Designing a minibinder against a Bacteroidota HEAT repeat protein

A tryptophan lies among leucines and isoleucines on the mostly helical face of this target, a HEAT repeat protein from Bacteroidota, with acidic residues nearby. A 69-residue minibinder meets that face with its second and third helices and the loop between them. Every structure and binding effect here is computed, and none is an experimental finding.

Target sequence: MCIDKVLSDIIAIKNGFQHILDGADGILSTYSKEQCFEFALELFKHEAYQARMLATTVLGRLATTNDDALYFLKEQVSTDENWRVQEMLAKAFDEVCKRRGYEMSLSLIEEWINDDNRM

Starting binder: MKTPREEQRERVAAFEEKYLGLEEISAEDFRSLLRELLEMIKEAYENGIDVVLIFYALLALRRRYRRRR

Here is the predicted structure of the unmutated complex.
Amino acid sequence: MCIDKVLSDIIAIKNGFQHILDGADGILSTYSKEQCFEFALELFKHEAYQARMLATTVLGRLATTNDDALYFLKEQVSTDENWRVQEMLAKAFDEVCKRRGYEMSLSLIEEWINDDNRM
Amino acid sequence: MKTPREEQRERVAAFEEKYLGLEEISAEDFRSLLRELLEMIKEAYENGIDVVLIFYALLALRRRYRRRR
Repeated sequence: MCIDKVLSDIIAIKNGFQHILDGADGILSTYSKEQCFEFALELFKHEAYQARMLATTVLGRLATTNDDALYFLKEQVSTDENWRVQEMLAKAFDEVCKRRGYEMSLSLIEEWINDDNRM
Repeated sequence: MKTPREEQRERVAAFEEKYLGLEEISAEDFRSLLRELLEMIKEAYENGIDVVLIFYALLALRRRYRRRR
């Protein structure tokens, strides 16, 4: 599995998200969680929205147990202006909430409320 | 008769219409709107449906609130 090959393949496809999900599954099944986190951070720097969607998907899977991945989703990915990246982020948060449960959903929203109060 | 998922779609659409109708979203309004999303999340869990659409609305609300500040 080569990250550059995955990236090349997904950039060629303009619509849908199944190819992004498949790419993320390949990365997560091939590399350690620590490697996947580093790859996702690099992918999120990419100009192509498909690369950022891939990064978001990988981070979402990691964020079910990795709080640094969750923090990056909340603070960095949430600011992405691309609507397809935002759709993928919503899917990532759904996965986190399914794995961590209702209490995590409450905590996530309450944290955002408190964060806005600092402004 | 509407399914819980169809009801969720309608509630989220009405929610989006509400905040799009505001010329400016105050911190008080933002917190009130977020609490509505909390209620929708609770209902989604009770009905066994995903919360993707609710989080998408939350993200859009937050982007709109922050864009104008």

Each step makes one substitution in the current lead, which at first is the starting binder.

Step 1. Problem: Binder R63, in helix 3, rests against target Q86. Which way does predicted affinity move with R63E? Solution: Downward. Glutamate finds no lasting partner, and binder Y56 and L59 lose contacts too. A shorter, negative side chain probably suits this acidic neighbourhood poorly.

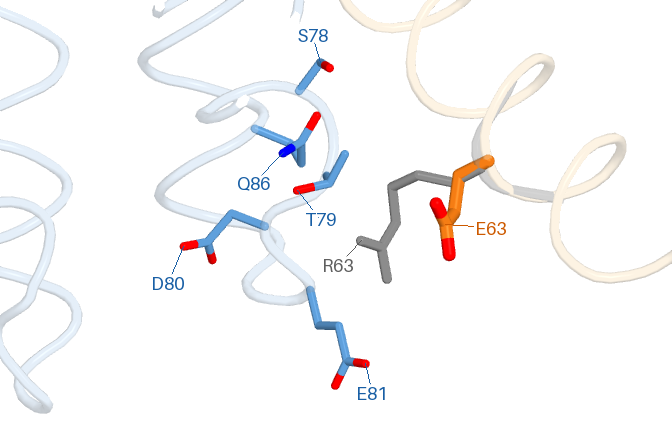
R63E near target D80, E81 and Q86, with the old side chain gray, the new one orange and target residues blue. In every panel, a dashed line is a polar contact in that particular model; a bond that most other predictions lack is treated as absent in the text.

Step 2. Problem: Binder F30, in helix 2, leans on target D116. Which direction does modelled binding take with F30L? Solution: Downward. Leucine no longer holds that contact, and the salt bridges from binder R62 and R66 to D116 disappear. The aromatic ring may help position this end of the interface.

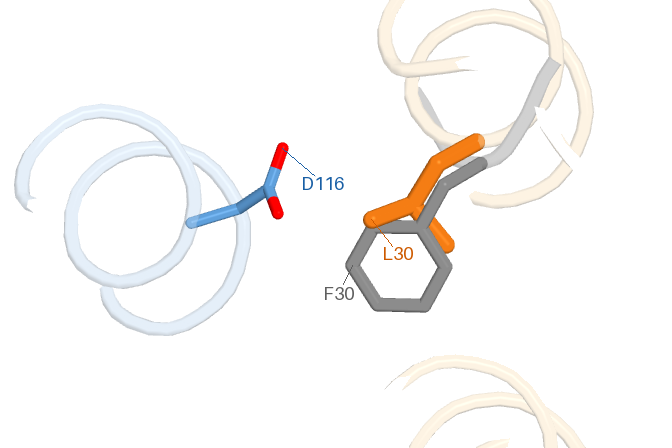
F30L beside target D116.

Step 3. Problem: Binder I41, in helix 2, touches target Y102 and I109. How would I41V change engagement with the target? Solution: Predicted engagement is about the same, so I41 stays. The smaller valine keeps Y102 but loses I109, which other binder residues may cover well enough.

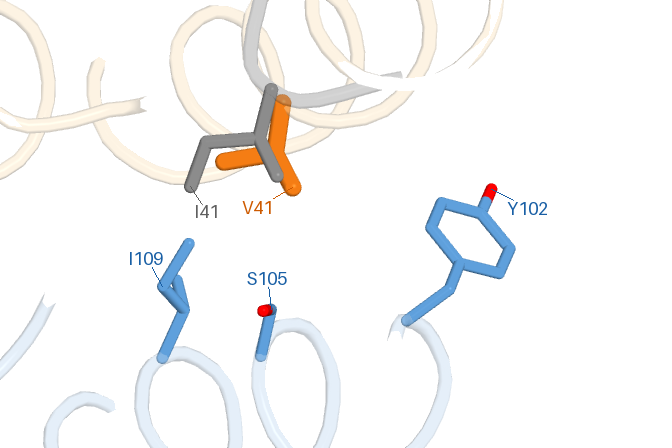
I41V with target Y102, S105 and I109.

Step 4. Problem: Binder Y56, in helix 3, lies across target Q86, E87 and A90. Is Y56I a good or bad idea for binding? Solution: Neither, really; computed binding holds steady and the lead stands. Isoleucine keeps only A90, suggesting that the ring's contacts with the polar residues add little.

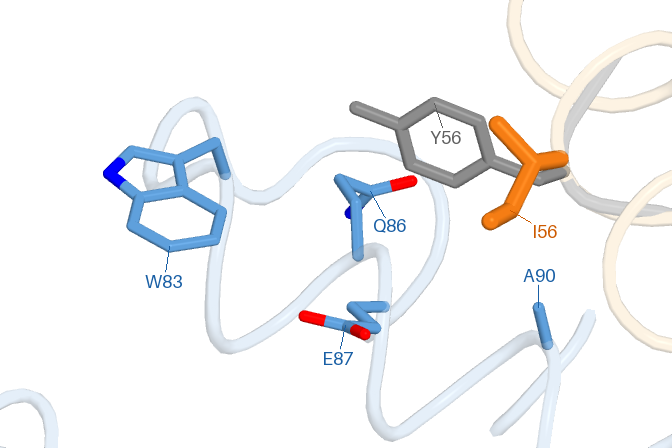
Y56I with target Q86, E87 and A90.

Step 5. Problem: Binder D50, in the connecting loop, sits near the similarly charged target D94. Does D50P outperform the current lead? Solution: No, it is predicted to underperform. Proline removes the like charge but only grazes D94. Its rigid backbone may distort the loop, or the aspartate may have a structural role.

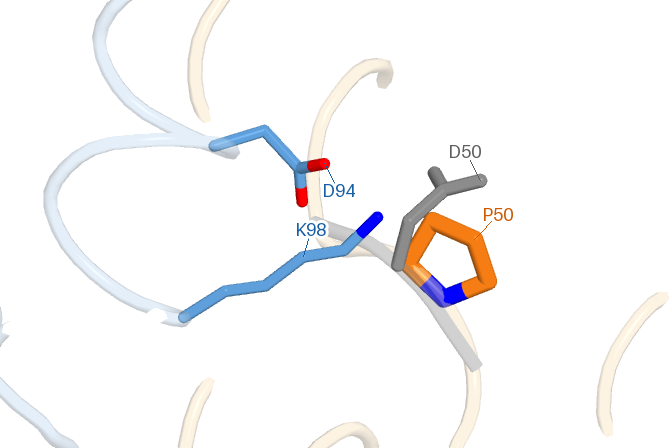
D50P near target D94 and K98.

Step 6. Problem: D50R instead puts a positive charge where the binder's aspartate neighbours target D94. Should we expect improvement? Solution: No, expect a large decline. The modelled arrangement is too uncertain for contacts to explain it. Since both replacements fare worse, the aspartate perhaps supports the loop in a way that outweighs any repulsion.

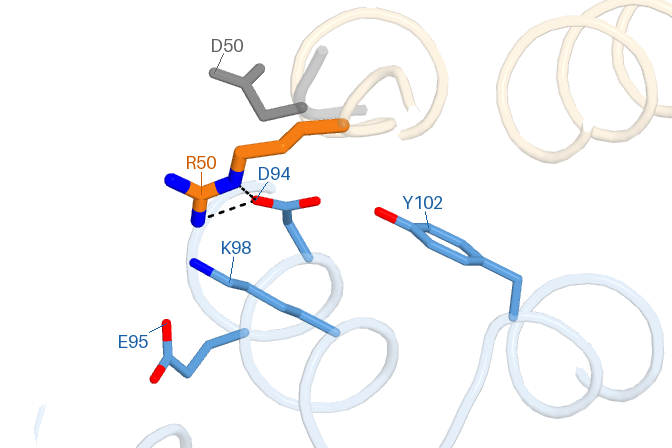
D50R with target D94, E95 and K98.

Step 7. Problem: Binder F55, in helix 3, nestles against target A90, F93, C97 and L108. Which way does predicted affinity move with F55V? Solution: Nowhere much, and F55 remains. Valine retains A90 and F93, so a small hydrophobic group may supply most of what this position needs.

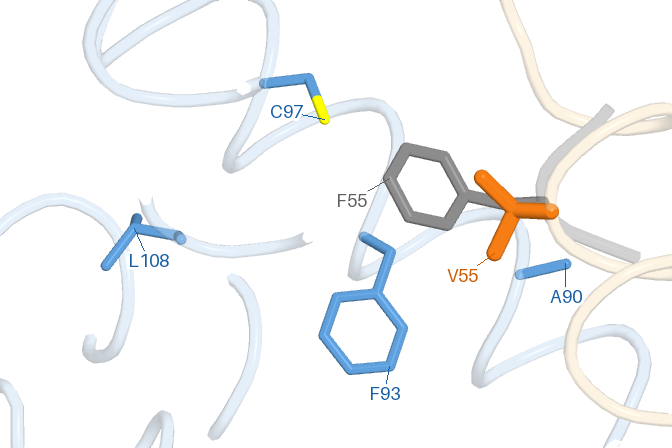
F55V among target A90, F93, C97 and L108.

Step 8. Problem: Binder L38, in helix 2, meets target L106 and I109. Which direction does modelled binding take with L38F? Solution: It stays about flat, leaving the lead unchanged. Phenylalanine touches the same residues, though binder Y45 loses its hydrogen bond to target S105. This nonpolar patch apparently accepts either shape.

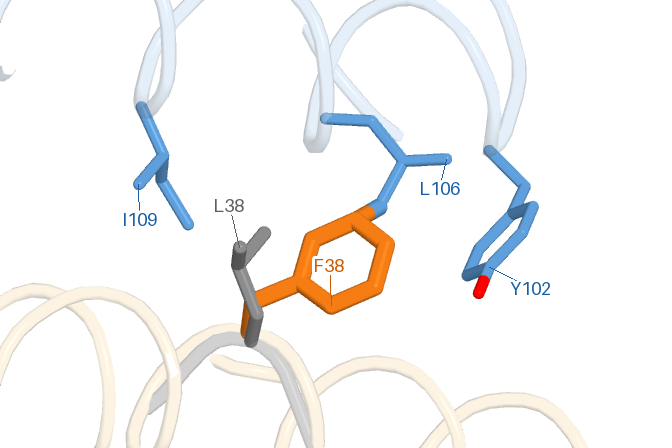
L38F with target Y102, L106 and I109.

Step 9. Problem: Binder F30 has its ring against target D116. How would F30Y change engagement? Solution: It strengthens predicted engagement and becomes the current lead. Tyrosine keeps the contact and adds a hydrogen bond to D116, while binder Y65 gains one to target N117. It probably helps by preserving the ring that leucine lacked and offering the carboxylate a donor.

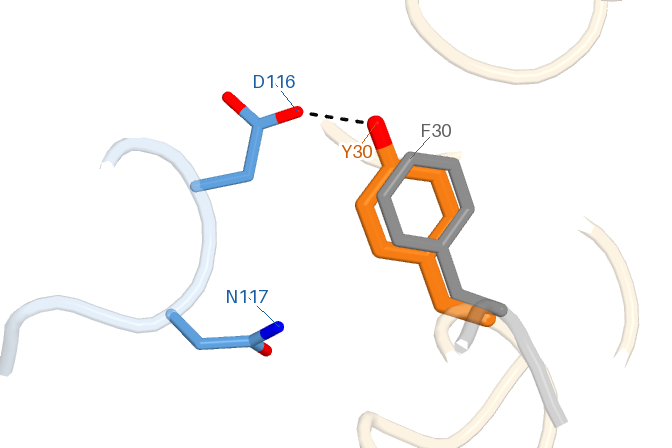
F30Y beside target D116 and N117.

Step 10. Problem: Binder V51, in the loop, touches target D94 and hydrogen-bonds to it through the backbone. Is V51M a good or bad idea? Solution: A good one; predicted affinity rises, and M51 joins Y30 in the lead. Methionine keeps the backbone bond and extends to target C97 and K98, probably because it is long and flexible. Elsewhere, binder L34 gains target W112 and L38 gains Y102, although Y30 lets go of D116.

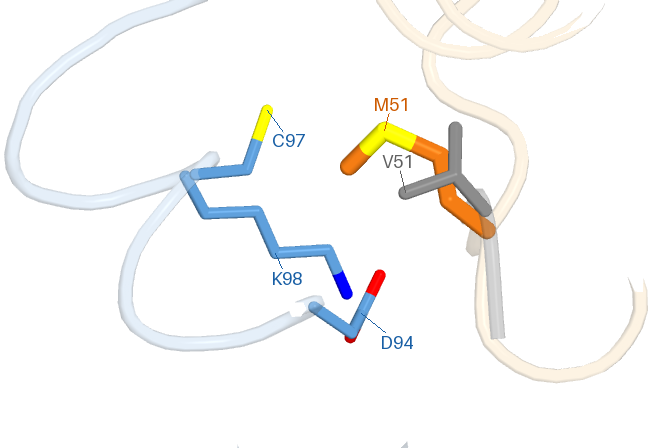
V51M with target D94, C97 and K98.

Step 11. Problem: Binder Y45, in helix 2, now covers target C97, G101 and Y102. Does Y45H outperform the current lead? Solution: No, it underperforms in the prediction. Histidine keeps only Y102, and binder M51 loses C97 and K98. The larger ring seems to fill the space by the glycine and support the methionine.

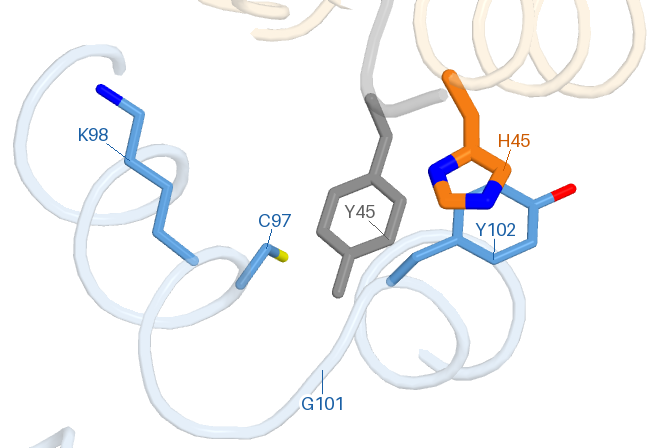
Y45H with target C97, G101 and Y102.

Step 12. Problem: Binder M51 reaches target C97 and K98, with its backbone bonded to D94. If we introduce M51F, should we expect improvement? Solution: No, expect a decline. The backbone bond and C97 contact survive, but K98 is lost, as are several helix 2 contacts. Valine and phenylalanine both trail methionine, suggesting that reach must come with flexibility.

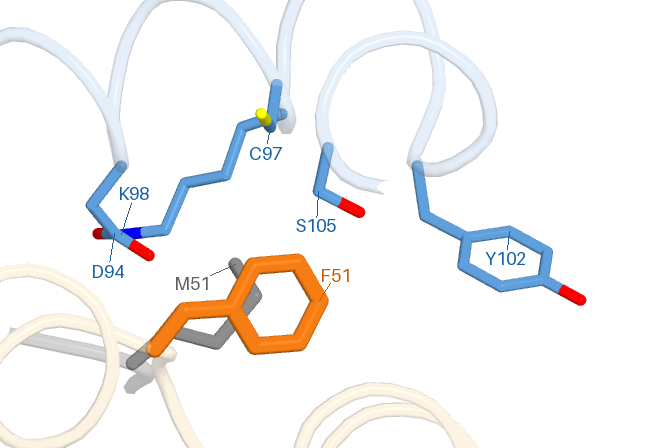
M51F with target D94, C97 and K98.

Step 13. Problem: Binder R31, in helix 2, touches target I113 and forms a salt bridge with D116. Which way does predicted affinity move with R31Y? Solution: Downward. Tyrosine keeps I113 and hydrogen-bonds to target N117, and binder Y30 regains D116. These gains apparently cannot repay the lost charge pair and the contacts shed by binder L34, R35 and L38.

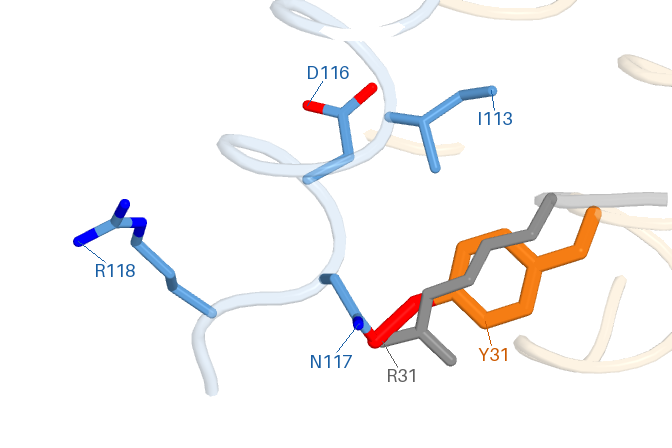
R31Y with target I113, D116 and N117.

Step 14. Problem: R69, the binder's last residue, has no persistent contact with the target. Which direction does modelled binding take with R69Q? Solution: It stays essentially flat, and R69 is kept. Glutamine also finds no partner, so charge this far out probably matters little.

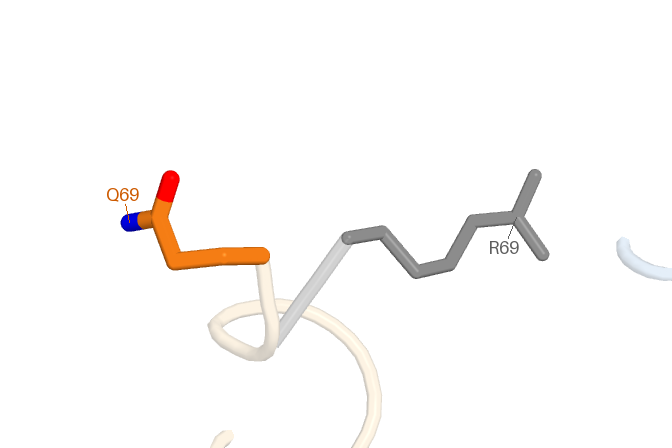
R69Q, with the old binder laid onto the new pose and no target residue close enough to draw.

Step 15. Problem: Binder L34, in helix 2, fits against target W112 and I113. How would L34Y change engagement? Solution: It greatly weakens predicted engagement. Tyrosine keeps I113 but trades W112 for I109, and binder R35 loses I113. A bulky ring with a polar tip probably fits this hydrophobic spot badly.

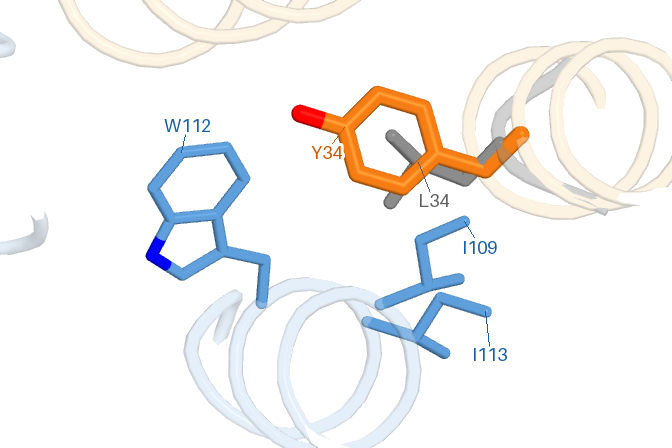
L34Y with target I109, W112 and I113.

Step 16. Problem: Binder A27, in helix 2, only brushes target D116 and R118. Is A27M a good or bad idea? Solution: Neither; computed binding holds steady, so alanine stays. Methionine reaches target N117, but a greasy side chain likely gains little at this polar edge.

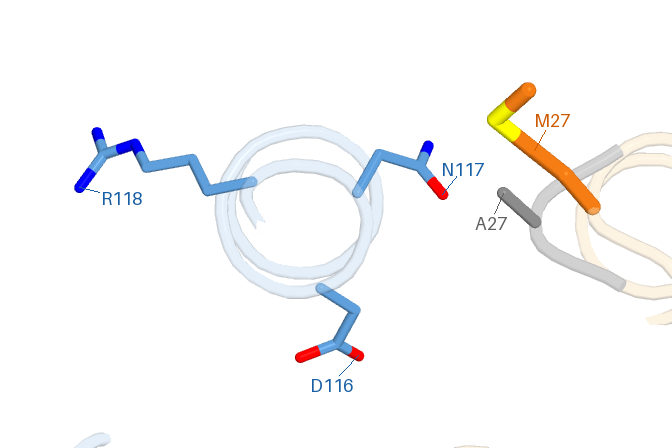
A27M near target D116, N117 and R118.

Step 17. Problem: Binder Y45 spans target C97, G101 and Y102. Does Y45D outperform the current lead? Solution: No, it is predicted to underperform. Aspartate retains only Y102, and binder M51 loses K98. As with histidine, a smaller, more polar side chain seems to leave this patch poorly covered.

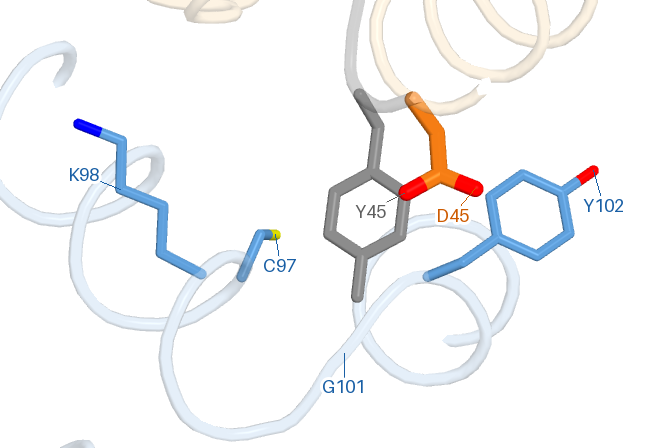
Y45D with target C97, G101 and Y102.

The best design overall carries F30Y/V51M. It is predicted to bind far better than the starting binder, and its interface is modelled with confidence.

Final binder: MKTPREEQRERVAAFEEKYLGLEEISAEDYRSLLRELLEMIKEAYENGIDMVLIFYALLALRRRYRRRR

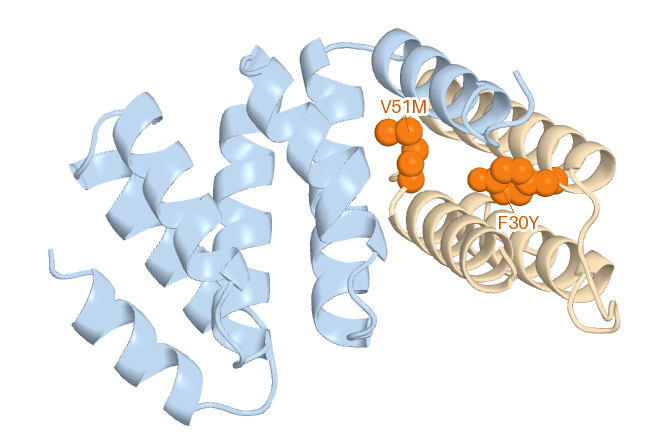
The final complex, with the target pale blue, the binder pale orange and the side chains that differ from the start as orange spheres.

The predictions favor hydrophobic coverage of the target's helices, with polar partners at the acidic edge. They prefer leucine at binder position 34, against target W112 and I113, and tyrosine at 45, over target C97, G101 and Y102. In the loop they favor aspartate at 50 and a flexible methionine at 51, whose backbone bonds to target D94. Arginines suit position 31, paired with target D116, and position 63, facing Q86. Tyrosine is preferred at 30, although its contact with D116 does not persist in the final model.

Binder L58 and L59 add hydrophobic contacts, and R62 and R66 finish paired with target D115, but none was varied. Positions 38, 41, 55 and 56 each tolerate the hydrophobic alternative tried, and the peripheral 27 and 69 appear permissive. The predictions argue against a bulky ring at 34 or 51, small polar residues at 45, proline or arginine at 50, leucine at 30, and giving up the positive charge at 31 or 63.